# Interface chemistry of a minibinder for an HxlR-type protein

The target is the HTH hxlR-type domain-containing protein of Vulcanimicrobium alpinum.

Target sequence: MRATRRRPRNPGSRAPVVIREGDLMTPLELPDAVATLFASPPPDDCPVQRAIDQIADKWKLRILLALSRDGVVRFRELQRRLDGVSQKVLTSALRELERDGLVTRTAYAEIPPRVEYRASERCASLLPILAQLQEWASRG

Starting binder sequence: PSEEKAEEFKEELQELAEDEDISDDSHDFIMKIIENLDKGGGPIPPPEKLTEEQLEILEQVFDDLSPEEFEEYLQ

Predicted complex (target, then binder):
């Protein structure tokens, strides 16, 4: 009997996914919010695909995790933690993450100026999802 | 402040000026700073009048400087 994996679900979720368990098919409940994953044809602007695109980069995920762990970080400190990232690549990644609402940049007009980066509240809400994704990937 | 350090700053600034993603105003700002380091050009605007992009440029290049050193190079 092959074991099946079930996605974590919110209470009250009602949309099943069929998972094979040996020779029998059993429904697996899905949250209603993911029903568009099964649309035919799939939408070009899928919210899940858009979220993946916002973080699916060698440096972007590492940046978000470093900021979430360390709080407020300056550019060169972040660059040191991300061994091997160039100044140009890090600058571009931070701009994109800020545009996507995952990083907050705060500039202080001190002498010399100080610029700080932090994970946004939107990023913080993503962390439990990333933890579940990591656990899923580790078991597969 | 040493001339070797000023040359290092100019090299970093020149690299930033080649970035196609910065605004024209920030490109001009960088070139003014290079001129100031090289020939004693006029002072740059105070940090309160700079854009966030310009503040970021200054922080990336000069973050190691004390306030006194920063003013010495950039008046």
């Amino acid at each position: 009997m092959r074991a099946t994996r079930r996605r974590p679900r919110n209470p009250g979720s009602r949309a099943p996914v069929v998972i094979r368990e040996g020779d029998l098919m059993t429904p697996l409940e899905l949250p209603d919010a993911v029903a568009t994953l099964f649309a035919s044809p799939p939408p070009d602007d899928c919210p899940v695909q858009r979220a993946i695109d916002q973080i699916a980069d060698k440096w972007k995920l590492r940046i978000l995790l470093a900021l979430s762990r360390d709080g407020v970080v300056r550019f060169r400190e972040l660059q040191r933690r991300l061994d091997g990232v160039s100044q140009k690549v890090l600058t571009s990644a931070l701009r994109e993450l800020e545009r996507d609402g995952l990083v907050t940049r705060t500039a202080y007009a001190e002498i010399p100026p100080r610029v700080e980066y932090r994970a946004s509240e939107r990023c913080a809400s993503l962390l439990p999802i990333l933890a579940q994704l990591q656990e899923w990937a580790s078991r597969g | 402040p040493s001339e070797e350090k000023a040359e290092e700053f100019k090299e970093e600034l020149q690299e930033l000026a080649e970035d196609e993603d910065i605004s024209d105003d920030s490109h001009d700002f960088i070139m003014k700073i290079i001129e100031n380091l090289d020939k004693g050009g006029g002072p740059i605007p105070p940090p309160e009048k700079l854009t966030e992009e310009q503040l970021e440029i200054l922080e990336q290049v000069f973050d190691d400087l004390s306030p006194e050193e920063f003013e010495e190079y950039l008046q």

All structures here are predictions, and every judgement of binding rests on computed interface scores, not on experiments.

## Polar contacts and the target's I111–P113 loop

The first design combines D21H, I22V and E53R and is inferior to the start by the score. The original residues, two in a loop and E53 in helix 3, only graze target R95, with E53 also near target R105. The variant cannot be placed reliably. An arginine facing two arginines may be repelled, but the three changes cannot be separated.

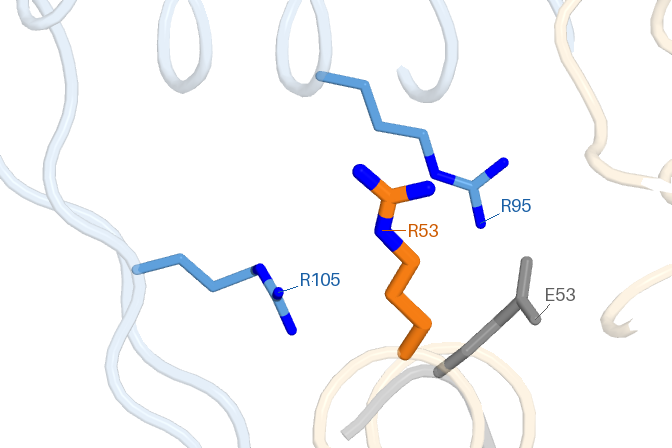
E53R beside target R95 and R105, with the old side chain in gray, the new one in orange and target residues in blue. In every panel, a dashed line is a polar contact in that particular model; only those that persist from model to model count as bonds in the text.

Q60E, in helix 3 of the starting binder, is far inferior by the score. Q60 rests against target F75, makes a backbone hydrogen bond with target R76 and hydrogen-bonds to target Q87. With glutamate, no dependable complex emerges. As the two side chains are almost identical in shape, the added charge or the lost amide donor is the likely cause.

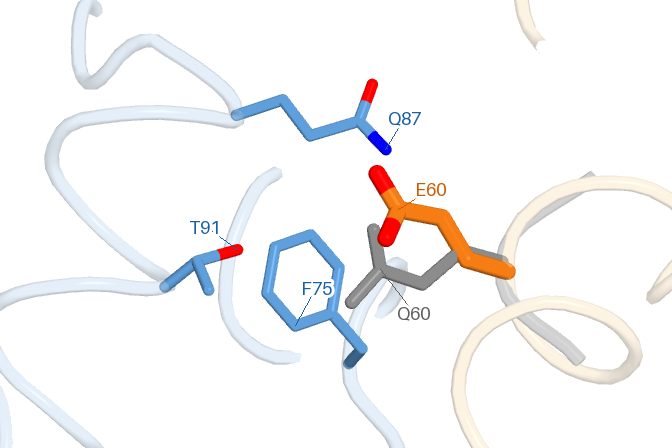
Q60E, overlaid on the earlier design's pose, with target F75, Q87 and T91.

The score also rates F70L inferior to the start. From helix 4, F70 covers target I111, P112 and P113, whereas the leucine variant has no settled binding mode. Aromatic rings stack well on prolines, and leucine presumably lacks the flat face this loop favors.

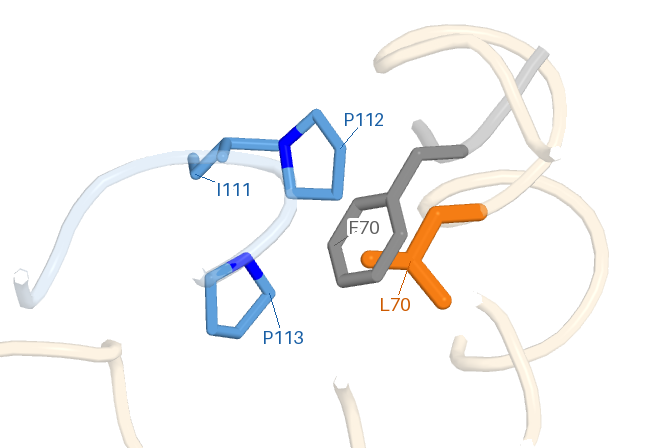
F70L with target I111, P112 and P113.

Together, I22V, L65V and F70Q give a far inferior score, so the start remains the best design so far. Loop residues I22 and L65 merely brush target R95 and P112, respectively. The variant's placement is uncertain, and a polar amide replacing the F70 ring is the likeliest reason, though the valines may contribute.

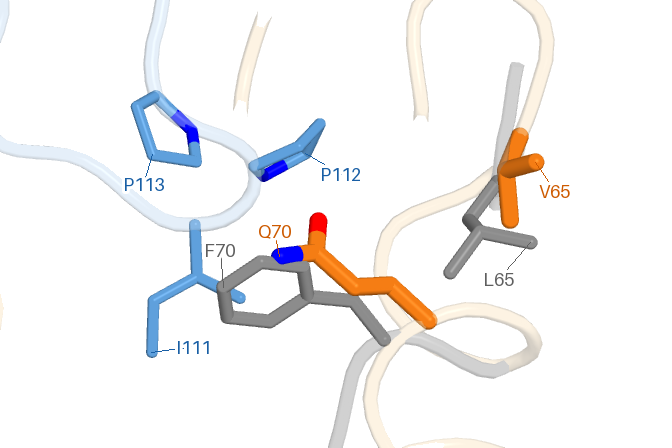
F70Q and L65V with target I111, P112 and P113.

## Around target R74 and R76

In helix 1, E12W proves inferior to the start by the score. The glutamate forms a salt bridge with target R76; tryptophan instead lies against target R76 and Q87 and hydrogen-bonds to the latter. These contacts apparently do not repay the lost charge or the added bulk.

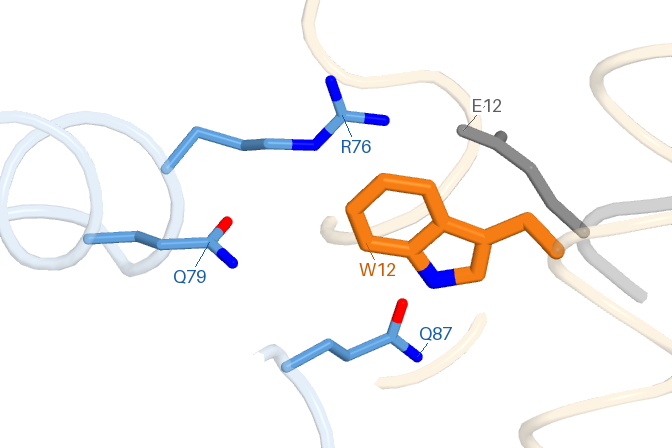
E12W with target R76, Q79 and Q87.

A design with E52L, E59Y and D63G scores level with the start and is not kept. In helix 3, L52 touches target R105 and A107 but loses the salt bridge to R105. Y59 trades its salt bridge with target R74 for broader packing and hydrogen bonds to the backbone of target F75 and V115. In the following loop, G63 gives up the pairing with target R76. Gains and losses may cancel.

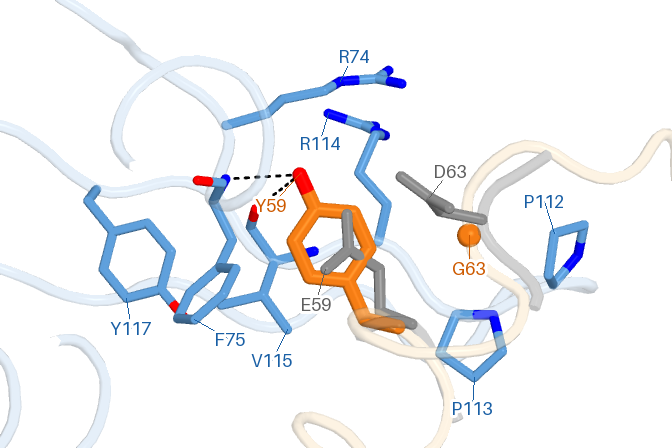
E59Y and D63G with target R74, F75, P112 to V115 and Y117.

The combination of E12D, E20P and D63F is superior by the score and becomes the best design so far. The shortened D12 hardly reaches target R76 in this model, and position 20 has no stable contact before or after. F63 keeps the packing against target R76 without the salt bridge. An aromatic face can suit arginine's flat, charged group, but no single change can be credited.

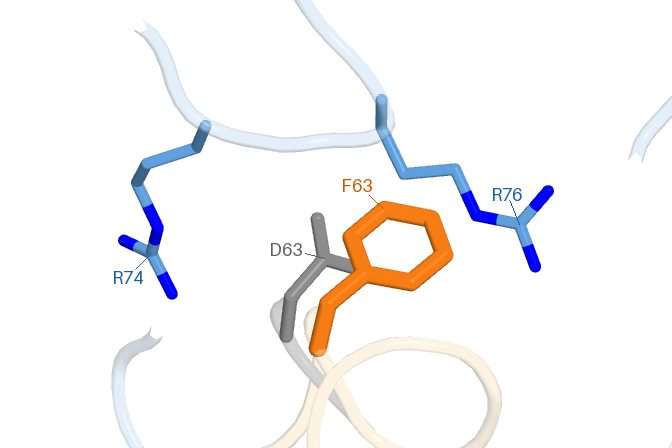
D63F with target R74 and R76.

Added to that design, E59D is far superior by the score and is carried forward. Aspartate retains the salt bridge to target R74 and the packing on target R114 and V115, leaves target P113, and gains a hydrogen bond to the V115 backbone. Elsewhere, binder L16 now meets target Q87 and binder D21 pairs with target R95. Removing one methylene may let helix 3 sit closer, improving the fit beyond the changed site.

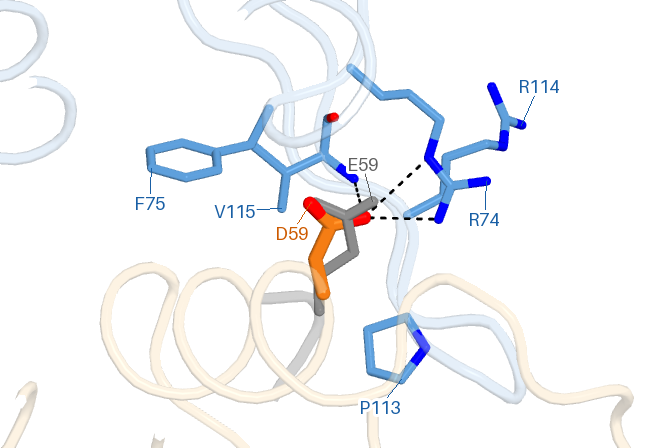
E59D with target R74, F75, P113, R114 and V115.

D12L, D59E and F63E make a design that scores far inferior to the best so far, with no trustworthy placement. They remove the salt bridge that D12 makes with target R76 in the E59D design, as well as the ring against that arginine. They also undo E59D, which alone could explain much of the decline.

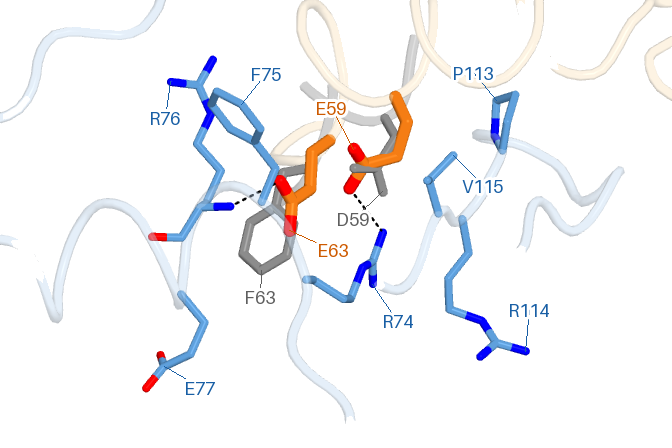
D59E and F63E with target R74 to E77 and P113 to V115.

## The flanks, near target Q87, R105 and I111

With L16I, E52P and L74I, the score is essentially unchanged, and none is retained. I16 in helix 1 only skims target Q87, P52 loses the salt bridge to target R105, and position 74 in binder helix 4 stays out of steady contact. Binder E71 gains packing on target I111, while contacts from binder D21, L55 and F70 to target R95, A109 and P113, respectively, disappear. The contacts do not explain the tie, but the charge at position 52 appears dispensable.

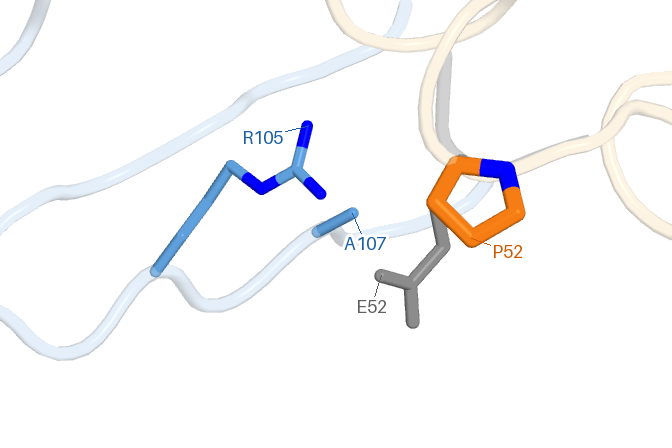
E52P with target R105 and A107.

The next design carries E52N, D59F and P67K and is far inferior by the score. It removes the acids paired with target R105 and R74, along with the helix 4 proline that sits on target I111 and P112, and no convincing complex is predicted. Losing D59 is a plausible cause, although tyrosine was tolerated there in another setting, and lysine may fit the nonpolar loop poorly.

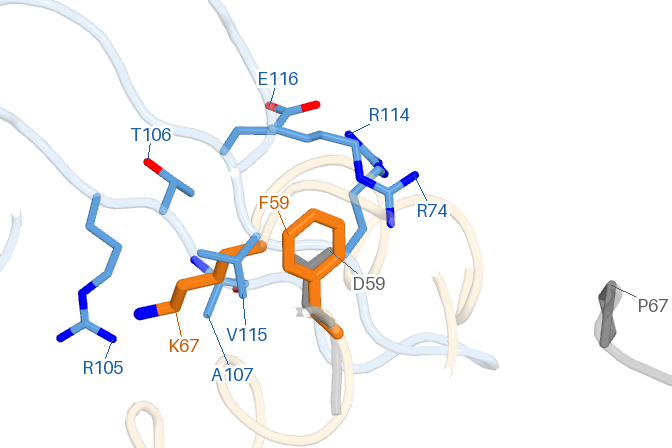
D59F and P67K, overlaid on the earlier design's pose, with target R74, R105 to A107 and R114 to E116.

L16I, D19N and E71K are together superior by the score, and all three enter the best design so far. I16 maintains contact with target Q87, loop residue N19 relinquishes a salt bridge to target R95, and K71 in helix 4 lies against target I111, probably through its methylenes. Nearby, binder P20 meets target K88, binder E53 pairs with target R95, and binder D21 exchanges its R95 salt bridge for a backbone hydrogen bond. Links from binder D12 to target R76 and binder Q60 to target T91 are lost. The gain may reflect this whole rearrangement.

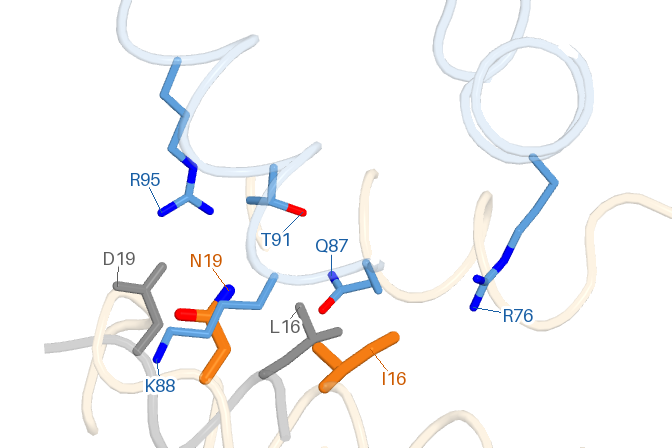
D19N and L16I with target R76, Q87, K88, T91 and R95.

Against this new reference, P67L, F70L and K71S score far inferior. All three original helix 4 residues touch target I111, with P67 and F70 extending onto the adjacent prolines. Without them the binder's position is unresolved. F70L was unfavorable alone, and altering its neighbors probably erodes the same patch further.

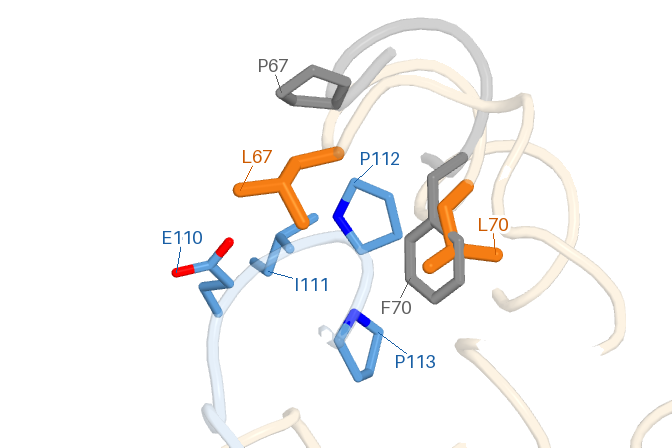
F70L and P67L, overlaid on the earlier design's pose, with target E110 to P113.

P20D alone is neither superior nor inferior by the score, and proline stays. The proline leans on target K88, which the aspartate scarcely reaches despite its complementary charge. This loop contact seems to contribute little.

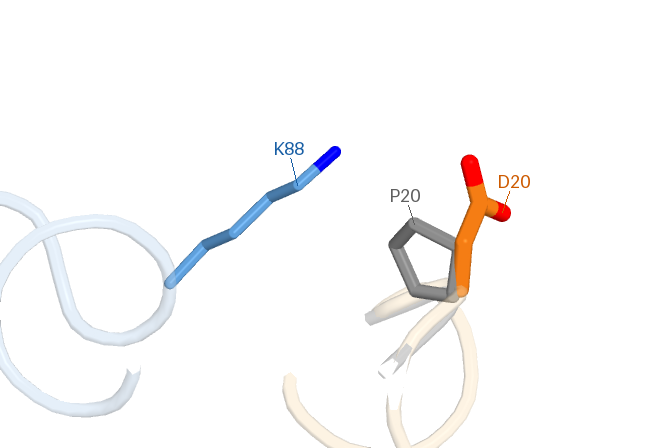
P20D with target K88.

## Along binder helices 3 and 4

When P20D is joined by E56N and F63R, the design is far inferior by the score. E56 bridges target R95 and R105 and hydrogen-bonds to target Y117, whereas N56 keeps only the packing on target V115. R63 puts a positive charge beside target R76. Although D20 now pairs with target K88, binder D21 and E53 lose their bonds to target R95, and binder P67 leaves target P112. Since P20D alone is neutral, the broken network around position 56, the repulsion at 63, or both are probably responsible.

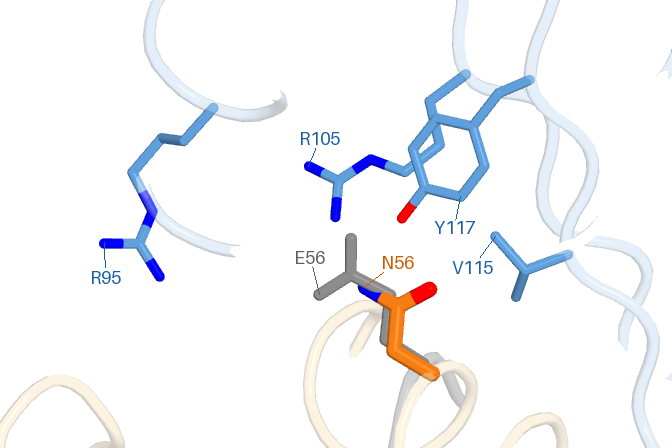
E56N with target R95, R105, V115 and Y117.

D59E, Q60E and F63E likewise yield a score far inferior to the best design so far. E59 still pairs with target R74 but loses the hydrogen bond to the backbone of target V115. E60 hydrogen-bonds to target T91 instead of Q87, and E63 adds a salt bridge to target R74 and a hydrogen bond to the R76 backbone. Meanwhile, binder I16, P20 and D21 lose contacts with target Q87, K88 and R95. The result agrees with the single changes at 59 and 60, suggesting that extra negative charge cannot substitute for fit.

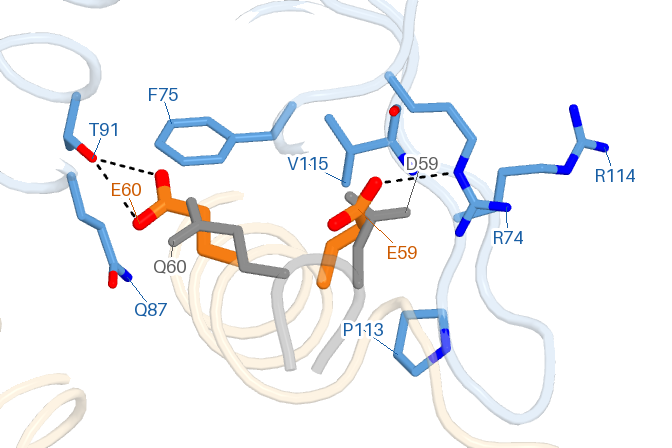
D59E and Q60E with target R74, F75, Q87, T91 and P113 to V115.

By the score, the single change F70I is far inferior. Where phenylalanine spans target I111, P112 and P113, isoleucine reaches only P112. Binder K71 and P20 also lose their packing, although binder D12 regains its salt bridge to target R76. As with leucine, hydrophobicity without a ring seems insufficient.

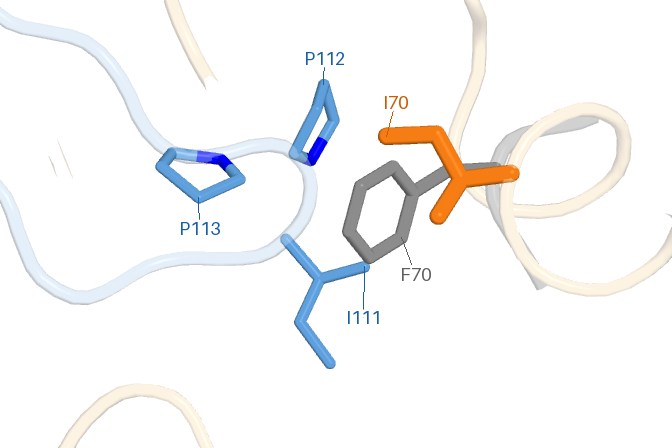
F70I with target I111, P112 and P113.

A design bearing E52D, L65M and P67I is far inferior by the score and is set aside. Beforehand, E52 pairs with target R105, L65 lies at the edge of target P112, and P67 sits on target I111 and P112. The variant gives no reliable structure to explain the loss. Because position 52 tolerated other replacements, suspicion falls on 65 and 67, where proline may also shape the start of helix 4.

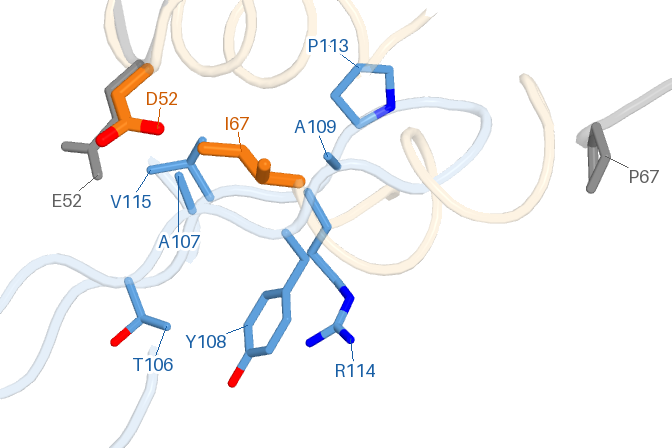
P67I and E52D, overlaid on the earlier design's pose, with target T106 to A109 and P113 to V115.

## The whole interface

The best design overall carries E12D, L16I, D19N, E20P, E59D, D63F and E71K. It is far superior to the start by the score, and its interface is predicted with confidence.

Final binder sequence: PSEEKAEEFKEDLQEIAENPDISDDSHDFIMKIIENLDKGGGPIPPPEKLTEEQLEILDQVFFDLSPEEFKEYLQ

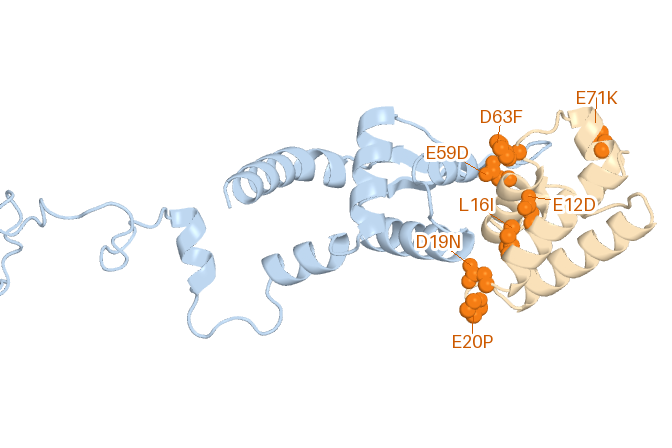
The final complex, with the target in pale blue, the binder in pale orange and side chains that differ from the start as orange spheres.

The predictions favor a binder whose helix 3 presents precisely sized polar groups to the target's arginine-rich surface. The clearest preferences are a short aspartate at 59, reaching both target R74 and the V115 backbone, and a neutral glutamine at 60, against target F75, R76 and Q87. Glutamate at 56, linking target R95, R105 and Y117, and phenylalanine at 63, against target R76, also appear favored, though the evidence comes from combined changes. On helix 4, the predictions favor an aromatic ring at 70 across target I111 to P113, probably supported by proline at 67. Binder positions 20 and 52 are more permissive.

Predicted binding suffers with glutamate at 59 or 60, leucine or isoleucine at 70, and tryptophan at 12. It also falls in combinations that neutralize E56 or place arginine at 53 or 63, beside the target's own arginines. On this surface, the predictions reward side-chain length and shape more consistently than additional salt bridges.